# Mutations in a minibinder against a helix-turn-helix domain protein

The target was a helix-turn-helix domain protein from Pseudomonadota.

Target sequence: MHHDAIDVAERAILSYLEQRPASADTAEGIHHHWIAWEGLPEHIGITEGALARLRDAGKVEAVHLGHRTIWRLSRQAKGSATTMTDDQ

Starting sequence of the 90-residue minibinder: SPETMHLDHVFDLPSGRKVIQILTAAEDATEEELEEAPVEFQYRDRDGRERVTRARLRGLSPELRALILESLGNEEGDDRLRAYLDENLQ

Predicted structure:
Amino acid sequence: MHHDAIDVAERAILSYLEQRPASADTAEGIHHHWIAWEGLPEHIGITEGALARLRDAGKVEAVHLGHRTIWRLSRQAKGSATTMTDDQ
Amino acid sequence: SPETMHLDHVFDLPSGRKVIQILTAAEDATEEELEEAPVEFQYRDRDGRERVTRARLRGLSPELRALILESLGNEEGDDRLRAYLDENLQ
């Protein structure tokens, strides 16, 4: 169940960024504004887990805005996974 | 500016009006640098005309500036900003 929710969040985040590649937000903003929860979200940790998996896949990155952590499309998202070492 | 990002919020206001707010900020801006960040509002005014209003955060009233910053990642702040925009945009 939680695994399925993380997958849903991942797909929603990517879908949002495909339509708006310059968009960025905090994890809370993404949780509330980018993802259409059908059923109750369990907690912010689902969105944070999805963001971490997308970061590990090289699709999103975290940057700062003042004291806030902001997530956005990785600058190399179209080049995909160039930060992964297994293709080198 | 290179390395800029856009925080795009599409607000459905209580009255049924829609406002697009775009905050544009440099990557890694400090809190002080964020005061210079451009913000843009796109909406249809009460006369039906499309409006684009641009400012820097520090050029907004202290109340509106605080609401915009509070709305980042805070649902209560988001609700207060929506109500404020509904009351105060032409």

All structures and binding effects described here, however plausible, were computed rather than measured.

1. The binder mutations E27Q and L72R together lowered predicted affinity. In the starting design, loop residue E27 formed salt bridges with target R72 and R75, while L72 in helix 2 rested against target R68. The variant could not be placed reliably on the target. Removing an acid and adding a base beside these arginines probably worsened the charge match, although the two effects were not separated.

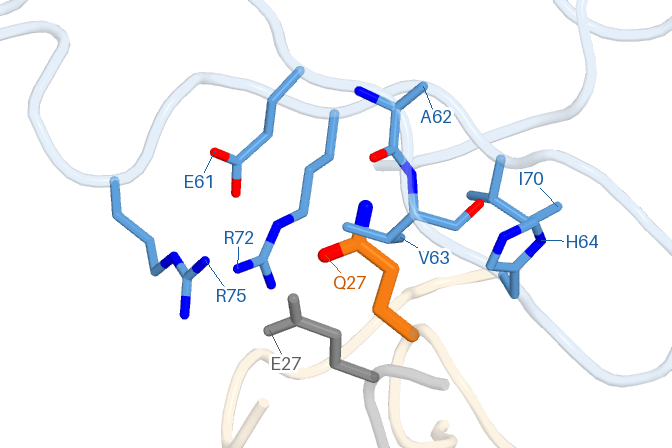
E27Q overlaid on the earlier pose near target E61, V63, R72 and R75, with the old side chain gray, the new one orange and target residues blue. These views use one predicted model apiece and draw its polar contacts as dashes; some don't hold up in repeat predictions, and the text doesn't count them.

2. With D8T, predicted binding was essentially unchanged, and the starting design remained the current lead. D8, in binder strand 1, had made a hydrogen bond to target S23, whereas threonine only grazed target D25 and H33. Neither that bond nor the negative charge appeared to be essential.

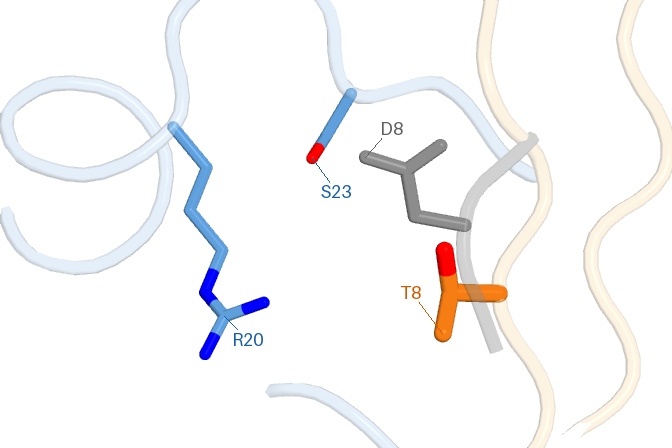
D8T beside target R20 and S23.

3. Combining D8G with R82E weakened the modelled interaction. Glycine removed the side chain that bonded to target S23, while R82 in helix 3 had made only marginal contact with target H33. No dependable pose emerged. Since threonine had been tolerated without the S23 bond, likelier causes were a more flexible strand or the charge reversal in helix 3.

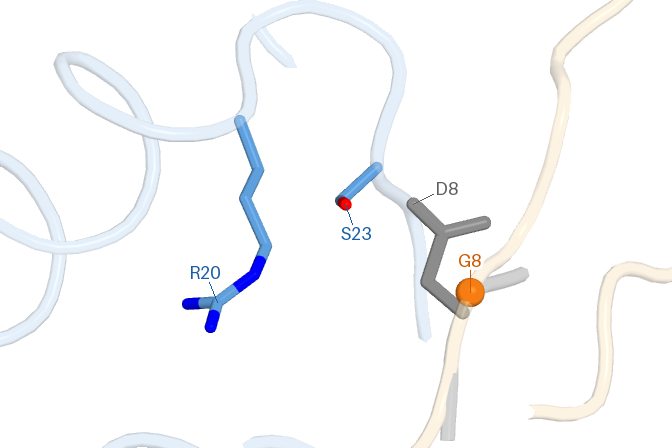
D8G overlaid on the earlier pose, with target R20 and S23.

4. The single mutation L7W reduced predicted binding. L7, in strand 1, had nestled against target A24 and L65, and the tryptophan variant had no well-defined binding mode. Both side chains are hydrophobic, so the result suggested a limit on size or shape, with the indole ring probably too bulky for this patch.

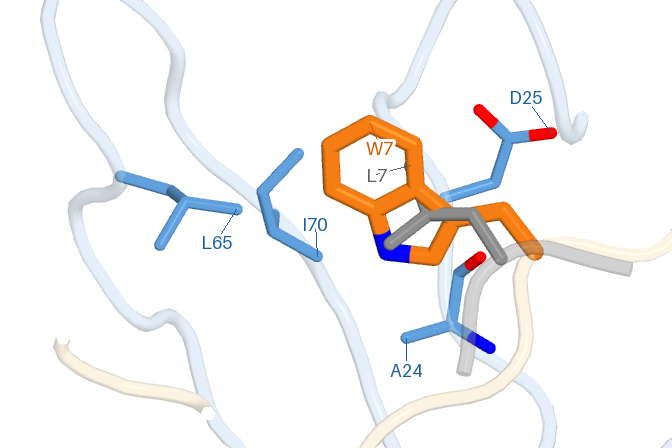
L7W among target A24, D25, L65 and I70.

5. Predicted affinity was lower for the variant carrying H6Q and L69E. The backbone of H6 in strand 1 had hydrogen-bonded to the backbone of target A22 and A24, and L69 in helix 2 had lightly brushed target R68. The new pose was uncertain, and the old contacts did not explain the loss, since glutamine can make the same backbone bonds.

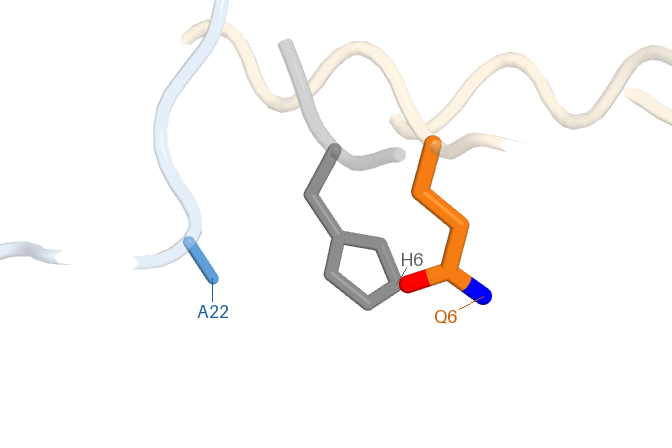
H6Q next to target A22.

6. When D8L was paired with L69Q, the modelled interaction got weaker. Leucine could not reproduce the hydrogen bond from D8 to target S23, and glutamine replaced a leucine at the fringe of target R68. Without a trustworthy pose for the variant, the loss could not be traced to either position.

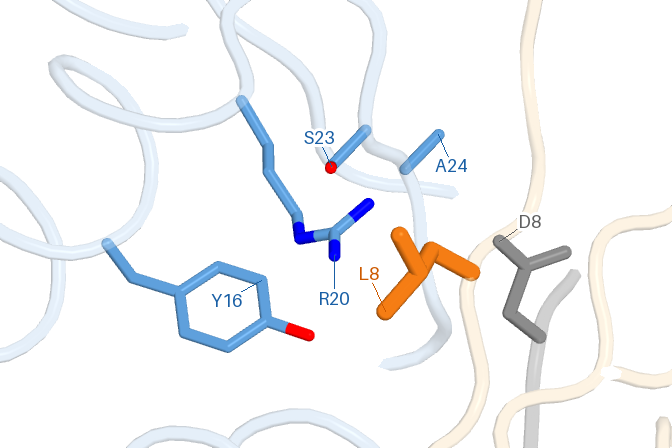
D8L with target Y16, R20, S23 and A24.

7. L7E together with E27K reduced predicted binding. The first mutation put a charge where leucine had met the nonpolar target residues A24 and L65. The second reversed the charge that had paired with target R72 and R75. Either mismatch could plausibly have accounted for the result, but the variant's placement was too uncertain to tell.

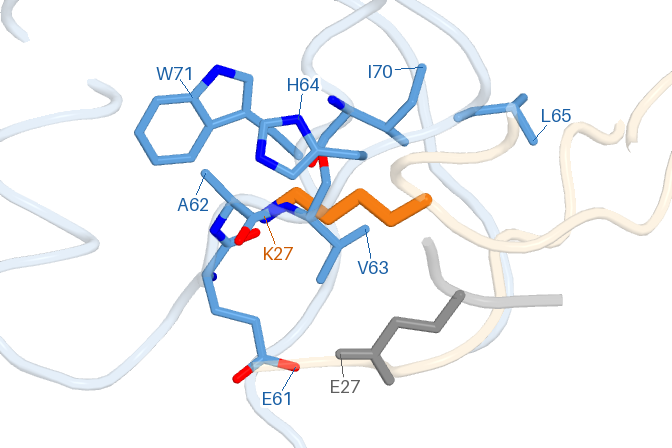
E27K overlaid on the earlier pose, near target E61, V63, H64, L65 and I70.

8. L7I and G73D gave higher predicted affinity, and this variant became the current lead. Isoleucine at position 7 lay against target D25, where leucine had contacted target A24 and L65. In helix 2, G73 had scarcely reached target E28, but D73 formed a salt bridge with target R68. Binder E31 also gained contact with target H67, and binder E27 no longer sat close to the like charge of target E61. The new salt bridge was an attractive explanation, although isoleucine's preference for strands may also have helped.

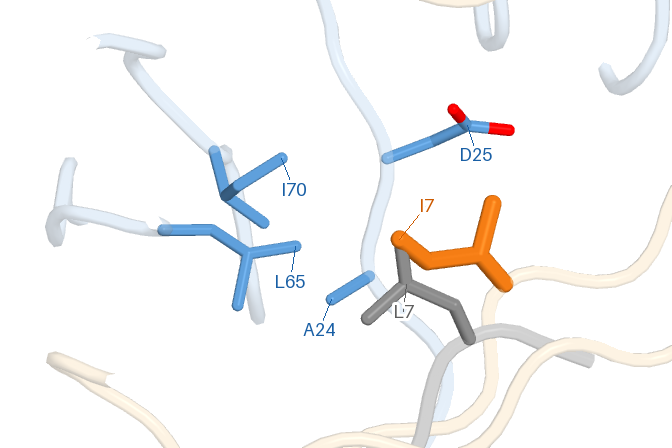
L7I among target A24, D25, L65 and I70.

9. Against the new lead, D8Y with H9S weakened the modelled interaction. D8 now made only glancing contacts around target Y16, R20 and S23, and tyrosine did much the same. Its strand neighbor H9 had hydrogen-bonded to target D25 and leaned on target H33. Serine kept the H33 contact but lost the bond, perhaps because it was too short to span both partners.

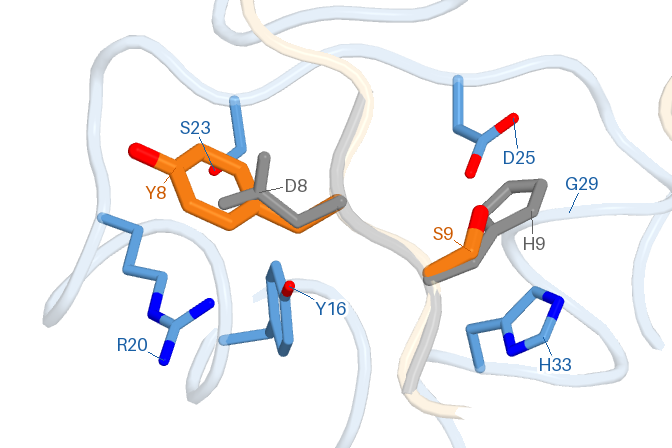
D8Y and H9S with target Y16, R20, S23, D25 and H33.

10. V10T and L69R left predicted binding about the same, and neither was carried forward. Position 10 in strand 1 skimmed target H33 with either side chain. R69 kept the backbone hydrogen bond that L69 made to target R68 in the current lead, but brought a positive charge near that arginine. Binder E31 also lost its packing against target H67. The exchange may have been tolerated because the bond at position 69 did not depend on the side chain.

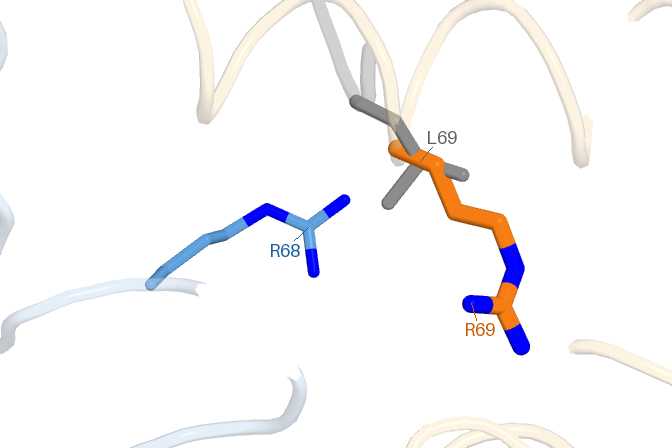
L69R beside target R68.

11. Predicted binding was reduced by D8Y combined with H9L. Y8 now contacted target A22 and made a backbone hydrogen bond with target A24, both partners of binder H6 in the current lead. L9 lay against target A24 and D25, without histidine's hydrogen bond or its contact with target H33. Elsewhere, binder D73 gained a bond to target H67, while binder L72 lost one to target T26. The pattern suggested that strand 1 had slipped along the target.

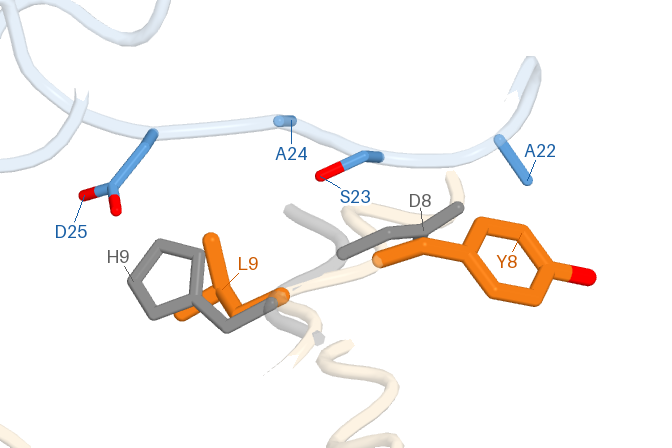
D8Y and H9L near target A22, S23, A24 and D25, with the old binder overlaid on the new pose.

12. H6I alone strengthened the modelled interaction and joined L7I and G73D in the current lead. Isoleucine preserved the backbone hydrogen bonds to target A22 and A24, and nearby binder D8 gained a hydrogen bond to target Y16. As the bonds at position 6 were the same, the benefit may have been conformational: β-branched side chains favor the extended backbone that such pairing requires.

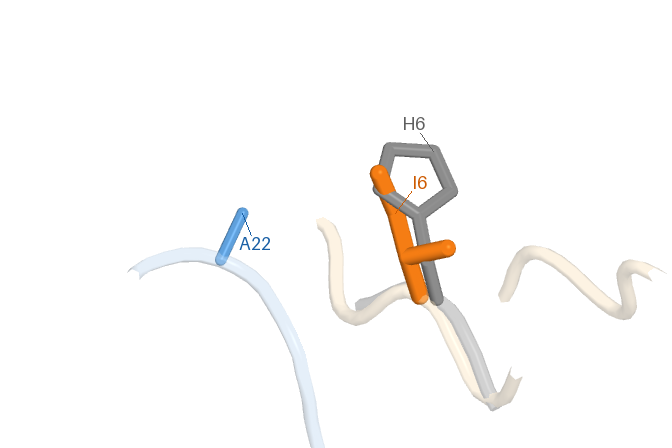
H6I next to target A22.

13. With H9F, predicted affinity was much lower. In the current lead, H9 hydrogen-bonded to target D25 and H33. Phenylalanine, whose ring has no polar atoms, instead lay against target I70, and the binder shifted. Binder M5 lost its contact with target I70 and binder D8 its salt bridge with target R20. New contacts, including a salt bridge from binder D78 to target R68, evidently did not compensate. This isolated mutation suggested that histidine's polar contacts helped hold the strand in place.

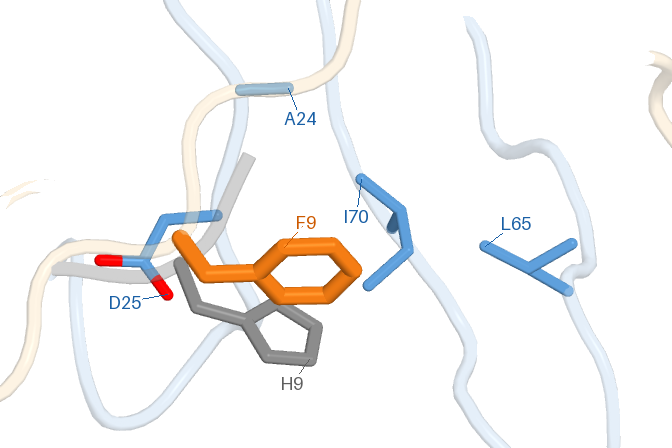
H9F near target A24, D25, L65 and I70, with the old binder overlaid on the new pose.

14. The pair E31D and D73G greatly reduced predicted binding. E31 in helix 1 had fitted against target G66 and H67, hydrogen-bonded to the latter and formed a salt bridge with target R68, which binder D73 also engaged. The variant had no reliable pose. Shortening one acid and removing the other probably loosened the hold on this target loop, though their shares in the loss were unknown.

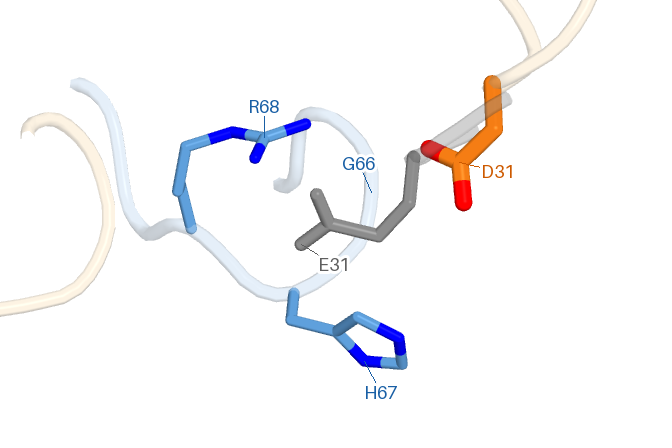
E31D beside target G66, H67 and R68.

15. The modelled interaction became far weaker with D8K and E31R. D8 had bonded to target Y16 and S23 and paired with target R20, while E31 had paired with target R68. Each mutation therefore put a positive charge where an acid had faced an arginine. Repulsion was a reasonable inference, although no credible complex was available to show it.

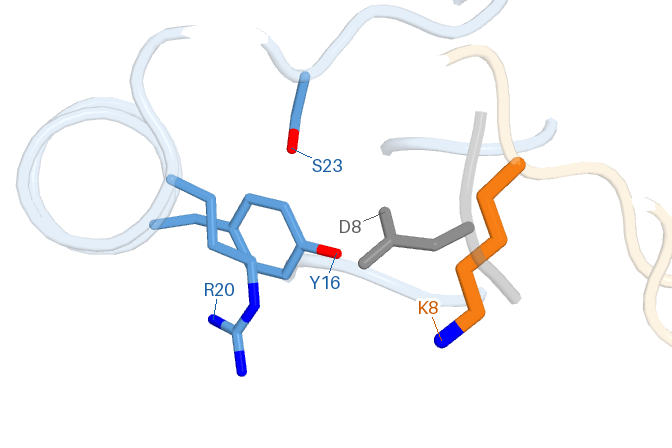
D8K with target Y16, R20 and S23.

16. D8Q and A26K improved predicted binding, and both entered the current lead. Glutamine gave up aspartate's bonds to target Y16, S23 and R20, keeping only light contact with target Y16, D25 and H33. Position 26 in strand 2 stayed at the edge of target L65. Binder H9 also lost its hydrogen bond to target H33, and binder E27 again approached target E61. These contacts did not explain the gain, and neither mutation was tested alone.

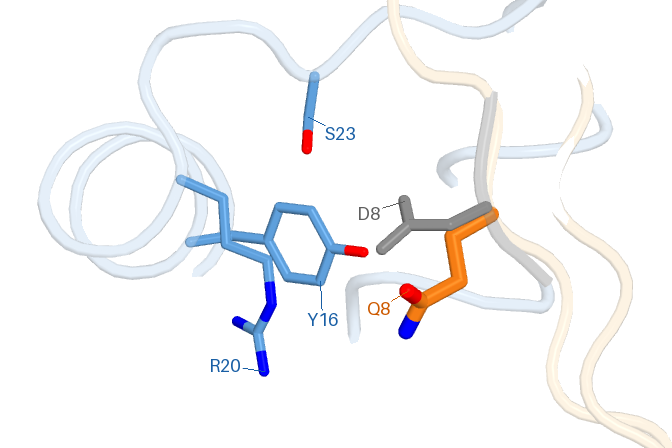
D8Q with target Y16, R20 and S23.

17. Q8G with H9S gave much lower predicted affinity. Position 8 remained loosely engaged, while serine again kept contact with target H33 but lost the hydrogen bond to target D25. Binder D28 also lost a bond to the backbone of target H64. A flexible glycine next to the missing histidine may have compounded the damage to strand 1.

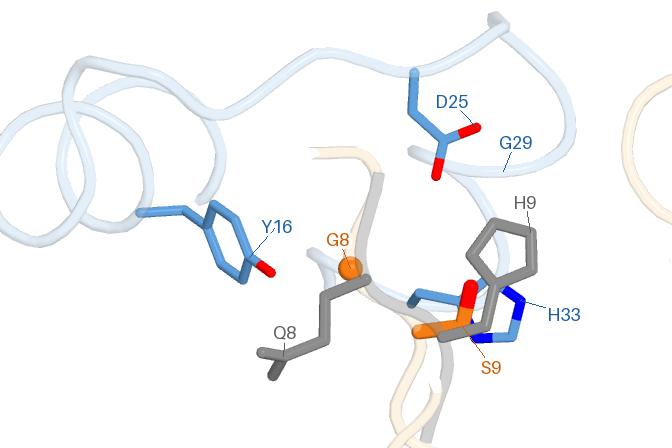
Q8G and H9S with target Y16, D25, G29 and H33.

18. For H9F combined with D73G, predicted binding was sharply reduced. The mutations removed both the histidine that bonded to target D25 and the aspartate that paired with target R68, and the variant's position on the target was unresolved. H9F had already caused a large loss by itself in an earlier lead, so this result did not establish the separate cost of D73G.

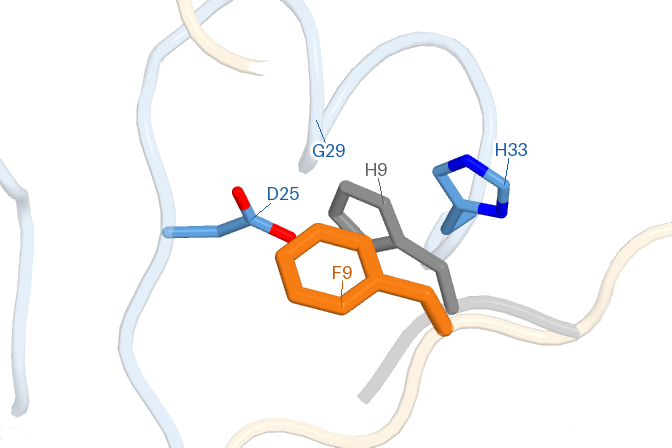
H9F overlaid on the earlier pose, with target D25, G29 and H33.

The best design overall was variant 16, which carried H6I, L7I, D8Q, A26K and G73D. Its predicted affinity was much higher than that of the starting design, and its interface was modelled with confidence.

Final sequence: SPETMIIQHVFDLPSGRKVIQILTAKEDATEEELEEAPVEFQYRDRDGRERVTRARLRGLSPELRALILESLDNEEGDDRLRAYLDENLQ

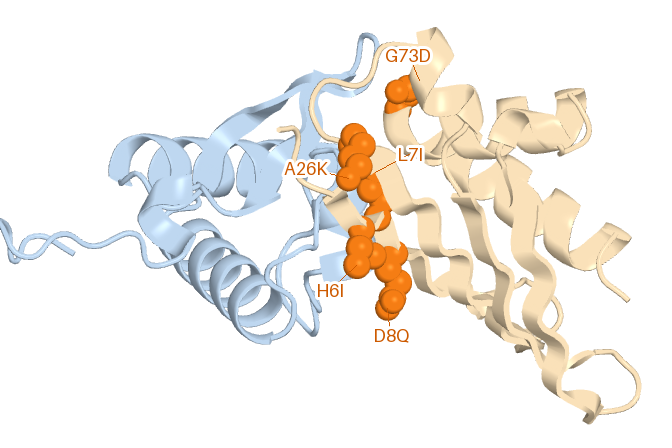
The whole final complex, with the target pale blue, the binder pale orange and side chains that differ from the start shown as orange spheres.

For this target, the predictions favored a binder strand that paired through its backbone with target A22 and A24. Isoleucine suited binder position 6, and isoleucine at position 7 was part of an improved pair. Histidine at position 9, bonding to target D25 and resting on target H33, was the clearest side-chain preference: every variant that replaced it had lower predicted affinity, although only H9F was tested alone. Position 8 accepted the neutral polar residues threonine and glutamine as well as aspartate.

Around that strand, the predictions favored acidic side chains facing the target's basic and polar residues. Binder E3 and E27 paired with target R72 and R75, binder E31 bonded to target H67, and binder D73 paired with target R68. Nonpolar binder residues M5, A25 and L34 covered the patch formed by target A24, V63, L65 and I70, while the backbone of binder D28 and A29 bonded to target H64 and G66. Those nonpolar and backbone positions, like E3, were never mutated, so their roles rested on the modelled structures alone.

The predictions argued most directly against tryptophan at binder position 7 and phenylalanine at position 9. With less certainty, because the mutations came in pairs, they also argued against a charge at position 7, glycine or a large hydrophobic residue at position 8, and removing, shortening or reversing the acids at positions 27, 31 and 73.